# Side-chain substitutions in a minibinder against a RidA family protein

The target is a RidA family protein from Phycisphaerae, possibly a single domain of the full protein. Its binding site comprised several loops and a short helical stretch, with a mixture of charged and nonpolar side chains.

Target sequence: MRRTNFDTGTPWEKKVGYSRAVRVGPHVFVTGTLAAGEDGRIVSPDAAEQADYIFQKIRETLQRAGADLEHVVRVRIYLLTLDDSEAVGEVHHRWFGGIRPCTTMLAISDLFTDEGRVEIEVDAVIHE

The starting design was a 64-residue minibinder that faced this site with its third and fourth helices.

Starting sequence: GLAALLRMTPEEALSVISRYARSRSEVYDIIYRLMFIARDEGTEEGRRIIKFLKEVRRVLKRRR

Structure prediction before any mutation:
């Protein structure tokens, strides 16, 4: 199978040695994504708005890899607190209610950001 | 102002913020909105306020 790495050109990608996404054949893996805008800053203090922005970024990344949201089979949602779970779950329903991927949502101790409340990663499988 | 938070303990600040919230979720929302205000100042004091608000958030998380 052919392997392609997709980058956004951030210094962090080169320094740590990771990619925005990796495609191997029909499989696409999108790296944990924060609601960071073009300036690298979190775009909103609101958890639902952060999740919505993240899914927009993930969709764009999937499309660069030749996939789309319909190919997503796995979603992992990392929250700083489960108090955000209902709001983020409603956003997940708006994006994935018709696709119904395997989704995990759980709380973690910290994120690589001061203002981030949500980080999301996805796996996709392109099928015909 | 917002610098007044630095004269409180995290527990005191949490108590004050909680008076303006109807739920635990709203307390988190207020904490994050205050972080954004402090960030927009772009100052060393603003950075100290953000660090303090992270401690307030940590106290709130322990009180589940």
């Amino acid at each position: 199978m052919r392997r392609t790495n997709f980058d956004t050109g951030t210094p962090w990608e080169k320094k740590v040695g990771y990619s925005r996404a990796v495609r191997v054949g029909p499989h696409v893996f999108v790296t944990g994504t924060l609601a960071a805008g073009e300036d690298g800053r979190i775009v909103s203090p609101d958890a639902a708005e952060q999740a919505d922005y993240i899914f927009q970024k993930i969709r764009e990344t999937l499309q660069r890899a030749g996939a789309d949201l319909e190919h997503v089979v796995r979603v992992r949602i990392y929250l700083l607190t489960l108090d955000d779970s209902e709001a983020v779950g409603e956003v997940h329903h708006r994006w994935f209610g018709g696709i119904r991927p395997c989704t995990t949502m759980l709380a973690i101790s910290d994120l690589f950001t001061d203002e981030g409340r949500v980080e999301i990663e996805v796996d996709a499988v392109i099928h015909e | 102002g917002l610098a007044a938070l630095l004269r409180m303990t995290p527990e005191e600040a949490l108590s004050v913020i909680s008076r303006y919230a109807r739920s635990r979720s709203e307390v988190y929302d207020i904490i994050y909105r205050l972080m954004f205000i402090a960030r927009d100042e772009g100052t060393e004091e603003g950075r100290r306020i953000i660090k303090f608000l992270k401690e307030v958030r940590r106290v709130l998380k322990r009180r589940r």

All structures and changes in binding described here were computed, and none was checked by experiment. Each variant was built on and compared with the best design up to that point, called the template.

## The end of helix 3 and the face of helix 4

With Arg39→Pro, the modelled interface deteriorated sharply. In the template, this helix 3 arginine lay against the target's Arg41, despite their like charges, and hydrogen bonded to the backbone of target Ile42. The variant could not be placed reliably on the target. Proline cannot donate that bond and may also have distorted the helix.

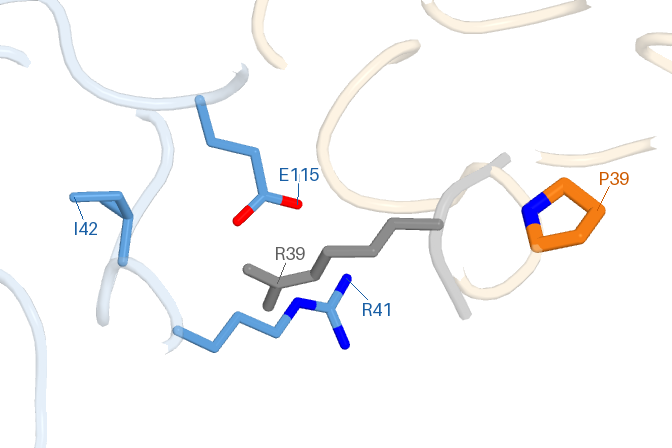
Arg39→Pro near target Arg41, Ile42 and Glu115, with the old side chain in gray, the new one in orange and target residues in blue. Throughout, dashed lines are the polar contacts of just the one model drawn; the description keeps to bonds found in a majority of the models.

Lys61→Gln, on helix 4, improved the modelled interface and became the template. Lysine had hydrogen bonded to the target backbone at Leu80 and Ile108, whereas glutamine did so at Leu80 and Ser109. An amide can both donate and accept hydrogen bonds, which may suit exposed loop backbone. Elsewhere, binder Met35 came to rest on target Glu115, and binder Arg57 and Arg58 formed salt bridges with target Asp110, so the benefit may have been partly indirect.

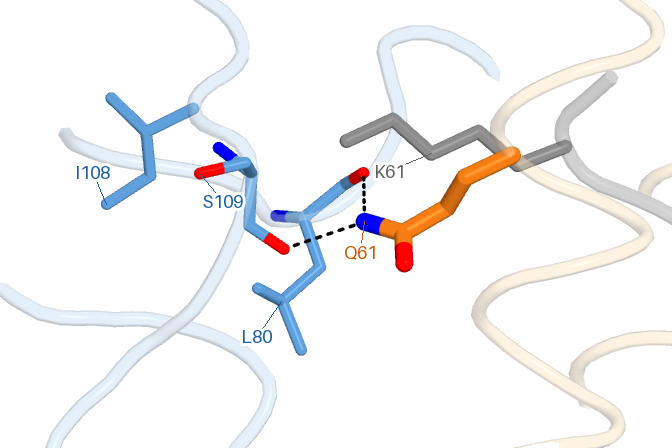
Lys61→Gln beside target Leu80, Ile108 and Ser109.

The modelled interface improved again with Lys54→Ile, which was carried forward. The helix 4 lysine had packed against target Asp114, formed a salt bridge with it and hydrogen bonded to the backbone of target Thr113. Isoleucine kept only the packing, so the contacts alone do not explain the gain. Possibly a compact, less flexible side chain fitted against this loop at lower cost.

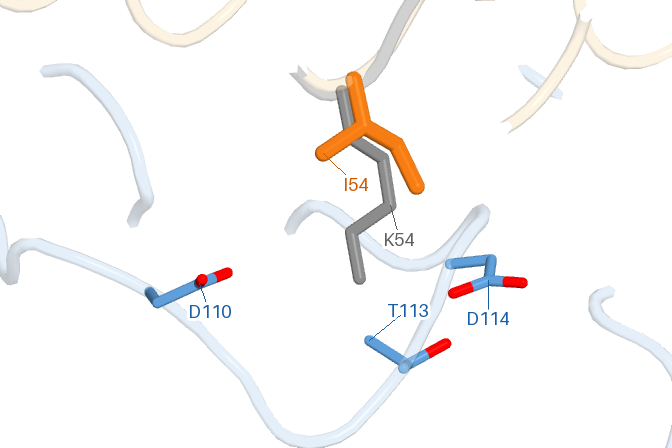
Lys54→Ile near target Asp110, Thr113 and Asp114.

Arg58→Gln, one helical turn along, caused a large deterioration in the modelled interface. The salt bridge to target Asp110 gave way to a glancing contact, as glutamine is shorter and uncharged. Binder Tyr32 gained a hydrogen bond to the backbone of target Gly116, but binder Ile50 and Lys51 lost their contacts with target Asp114. The charge pair probably helped hold helix 4 in position.

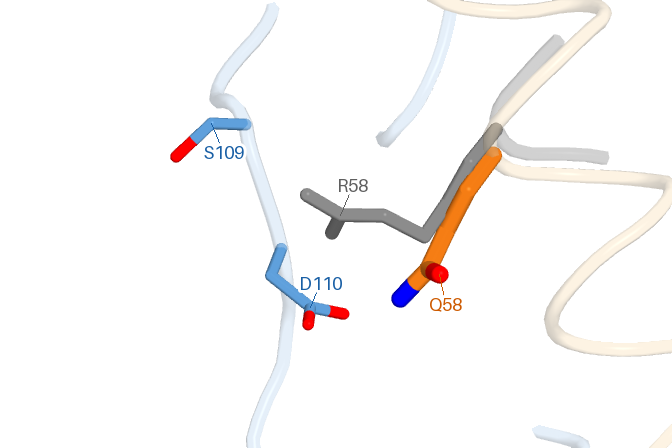
Arg58→Gln beside target Ser109 and Asp110.

## Helix 3 opposite target Arg41

Under Arg39→Gln, the modelled interface deteriorated badly. Glutamine packed against target Arg41 and Glu115 but did not make the backbone hydrogen bond to target Ile42. Binder Asp40 gained a salt bridge to that same Arg41, while binder Phe36 lost contact with target Glu115 and binder Lys51 with target Asp114. Relieving the apparent repulsion between the arginines evidently did not make up for the losses.

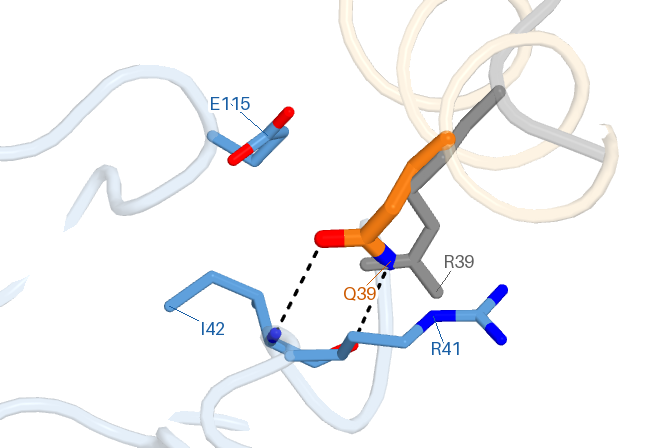
Arg39→Gln among target Arg41, Ile42 and Glu115.

Arg39→His also made the modelled interface deteriorate, though less severely. Histidine lacked the bond to target Ile42, but it packed on target Arg41 and Glu115 and hydrogen bonded to the former. Binder Phe36 and Asp40 also picked up contacts with target Arg41. These replacements may have softened the loss, and the template kept its arginine.

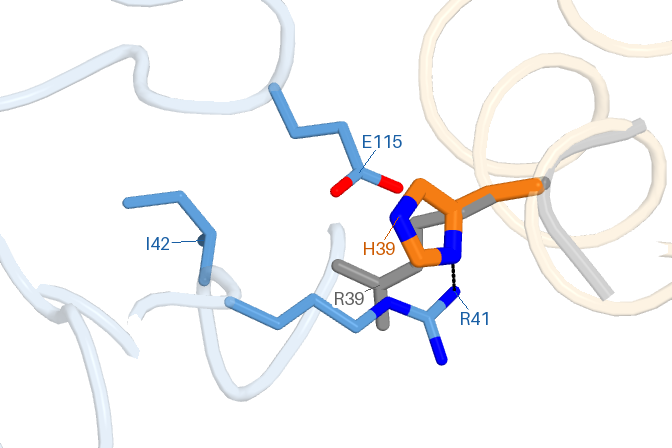
Arg39→His among target Arg41, Ile42 and Glu115.

## The acidic contacts at Asp83, Asp84 and Asp114 of the target

Ser25→Lys, near the start of helix 3, improved the modelled interface and was adopted into the template. Serine had scarcely reached target Asp83. Lysine lay along that residue and formed a salt bridge with target Asp84. Its length and positive charge appeared to suit this acidic helix well enough to outweigh the nearby like charge of target Arg117.

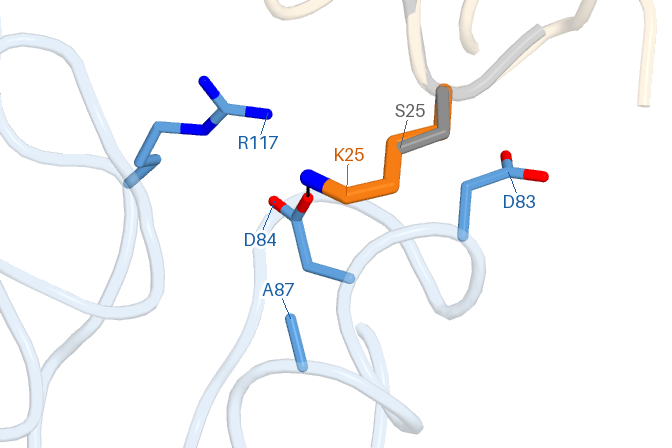
Ser25→Lys near target Asp83, Asp84, Ala87 and Arg117.

Lys51→Arg left the modelled interface essentially unchanged and was not kept. The helix 4 lysine had formed a salt bridge with target Asp114, while arginine found no lasting partner. That bridge therefore seemed to contribute little, and its loss in other variants was unlikely to explain their outcomes by itself.

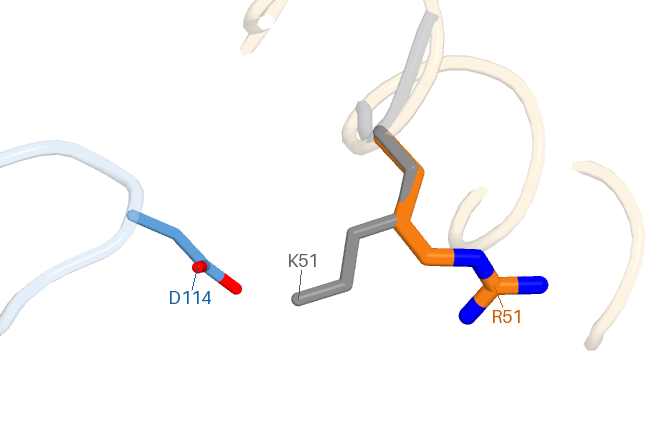
Lys51→Arg beside target Asp114.

Arg24→Asn likewise made no clear difference to the modelled interface, and arginine stayed. On helix 3, it had packed against target Asp83 and paired with its charge, whereas the short, neutral asparagine only brushed it. An exposed salt bridge competes with water and can yield little net benefit, which may have been the case here.

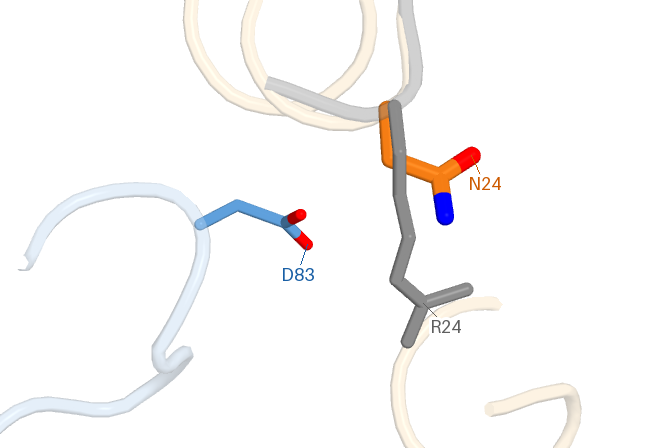
Arg24→Asn beside target Asp83.

## Along the face of helix 3

A steep deterioration of the modelled interface followed Phe36→Val. The aromatic ring had covered target Ile42, Val43, Ser44, Pro45 and Glu115, spanning separate loops, but valine reached only Pro45. Binder Arg39 also lost its hydrogen bond to target Ile42, and the binder's salt bridges shifted, with Asp40 gaining one and Lys51 losing one. Being hydrophobic was apparently not enough without the breadth of the ring.

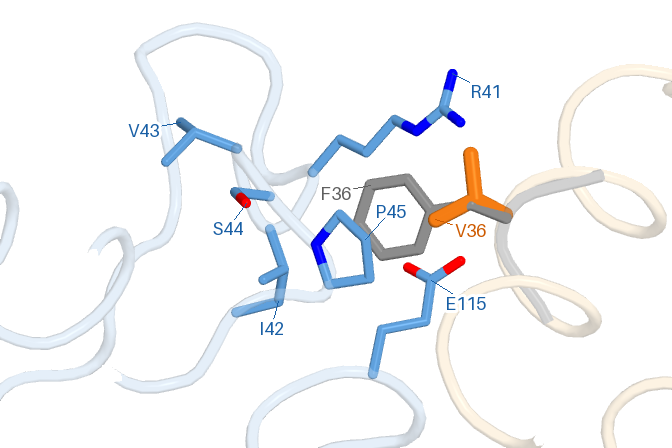
Phe36→Val against the target's Arg41 to Pro45 loop and Glu115.

The modelled interface deteriorated with Lys25→Ala. Alanine only grazed target Asp83 and Arg117, giving up lysine's packing and its salt bridge to target Asp84. Like the original serine, it was short and uncharged, which supported the idea that this position benefited from reaching the acidic helix.

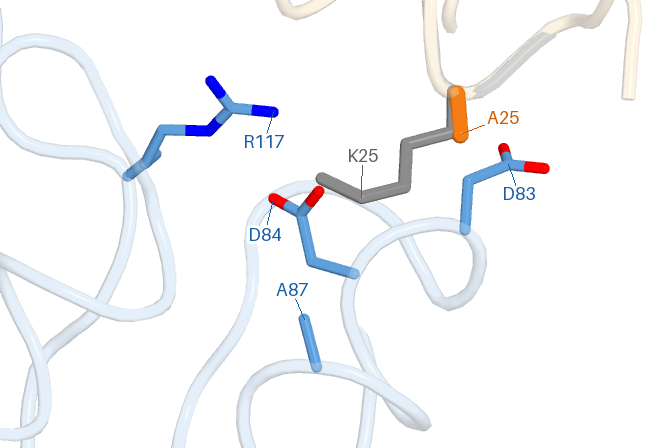
Lys25→Ala near target Asp83, Asp84, Ala87 and Arg117.

For Arg33→Gln, the modelled interface held roughly steady, so the template was retained. Both side chains packed on target Pro45. The contact probably relied on the methylene groups that both possess, with little role for the charge.

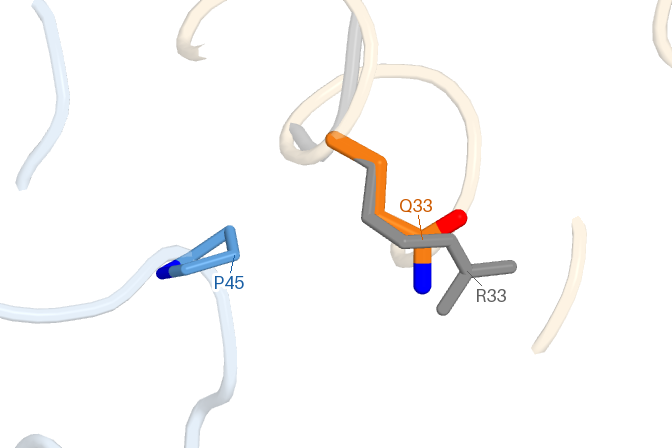
Arg33→Gln beside target Pro45.

Tyr32→Asp made the modelled interface deteriorate drastically. Tyrosine had packed against target Pro45, Glu115 and Arg117, and without it no dependable binding arrangement emerged. Aspartate both removed a broad ring and brought a negative charge towards that glutamate. Either could have been responsible, and this variant did not separate them.

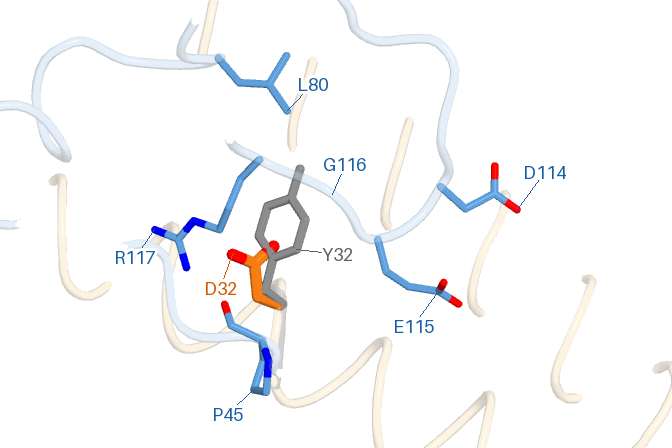
Tyr32→Asp, with the variant laid onto the earlier design's pose, near target Pro45, Glu115 and Arg117.

## Opposite the target's Asp110 to Glu115 stretch and the neighbouring loop

When Met35→Arg was introduced on helix 3, the modelled interface deteriorated greatly. Methionine had rested on target Glu115. Arginine formed no salt bridge with that glutamate and instead hydrogen bonded to the backbone of target Asp114. Binder Arg39 gained packing on target Glu115, and binder Lys51 lost its salt bridge. The position seemed to suit a flexible nonpolar side chain, even beside acidic residues.

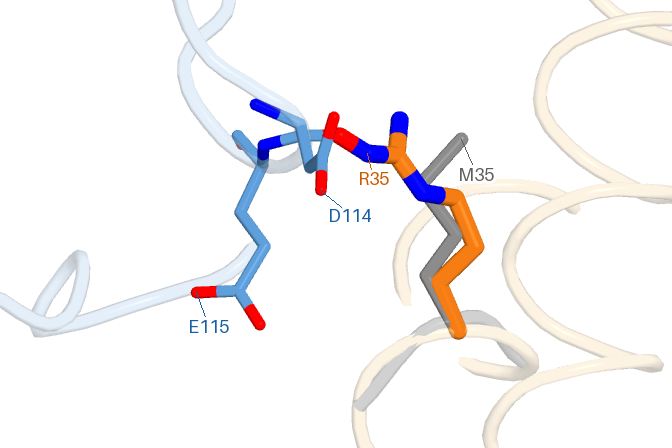
Met35→Arg beside target Asp114 and Glu115.

Arg58→Glu produced a major deterioration in the modelled interface. Glutamate made no stable contact with the target, and would be expected to repel target Asp110, the arginine's former partner. Binder Tyr32 and Arg57 gained hydrogen bonds to the target backbone, but binder Lys25 and Lys51 lost their salt bridges and Met35 its packing, suggesting a wider shift. Since neutral glutamine had also fared very poorly, losing the arginine was probably enough without any repulsion.

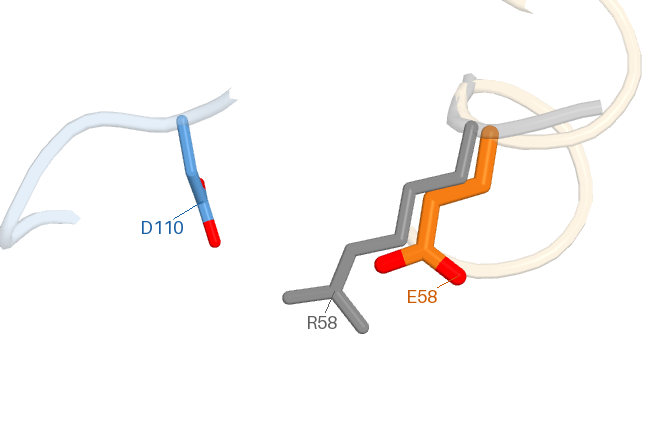
Arg58→Glu beside target Asp110.

With Arg39→Ile, the modelled interface deteriorated heavily, and the binder had no convincing placement. In this template, the arginine formed a salt bridge with target Glu115 as well as packing on target Arg41 and bonding to the backbone of target Ile42. Isoleucine could supply neither polar interaction. Every substitution tried here pointed to a need for arginine's combination of reach, charge and hydrogen bond donors.

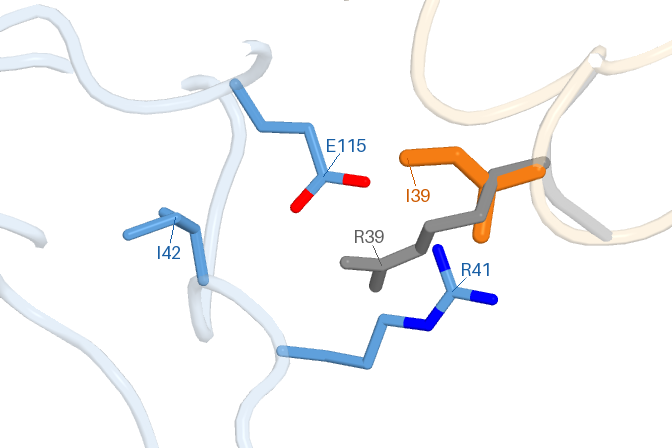
Arg39→Ile near target Arg41, Ile42 and Glu115.

## The whole interface

The best design carried Ser25→Lys/Lys54→Ile/Lys61→Gln. Its modelled interface was greatly improved over that of the starting design and was predicted with confidence.

Final sequence: GLAALLRMTPEEALSVISRYARSRKEVYDIIYRLMFIARDEGTEEGRRIIKFLIEVRRVLQRRR

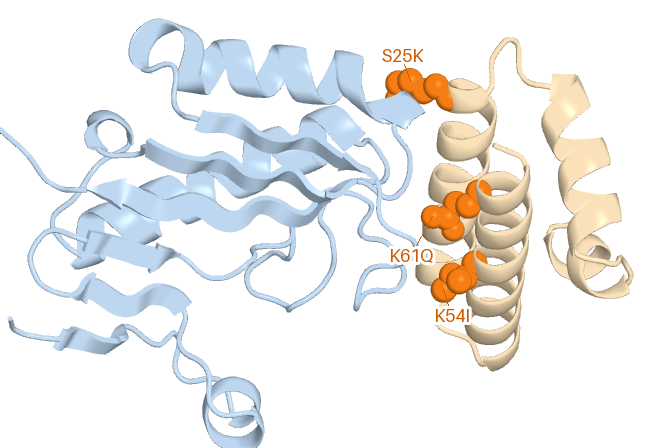
The final complex, with the target in pale blue, the binder in pale orange and the side chains that differ from the start as orange spheres.

The predictions favored a binder with broad aromatic side chains at positions 32 and 36, covering the target's Pro45 and Glu115 and the residues around them, with a nonpolar methionine alongside at 35. They also favored well-placed positive charges: binder Arg39 reaching the target's Ile42 backbone and Glu115, binder Arg58 paired with target Asp110, and binder Lys25 paired with target Asp84. On helix 4, isoleucine at 54 and glutamine at 61 were each preferred to lysine, for packing on target Asp114 and bonding to loop backbone respectively. Binder positions 24, 33 and 51 tolerated the substitutions tried.

The changes to avoid, according to the models, were shrinking the side chain at 25 or 36, putting aspartate at 32 or arginine at 35, and replacing the arginine at 39 or 58. Although the site was rich in acidic residues, positive charge was predicted to help only in particular places.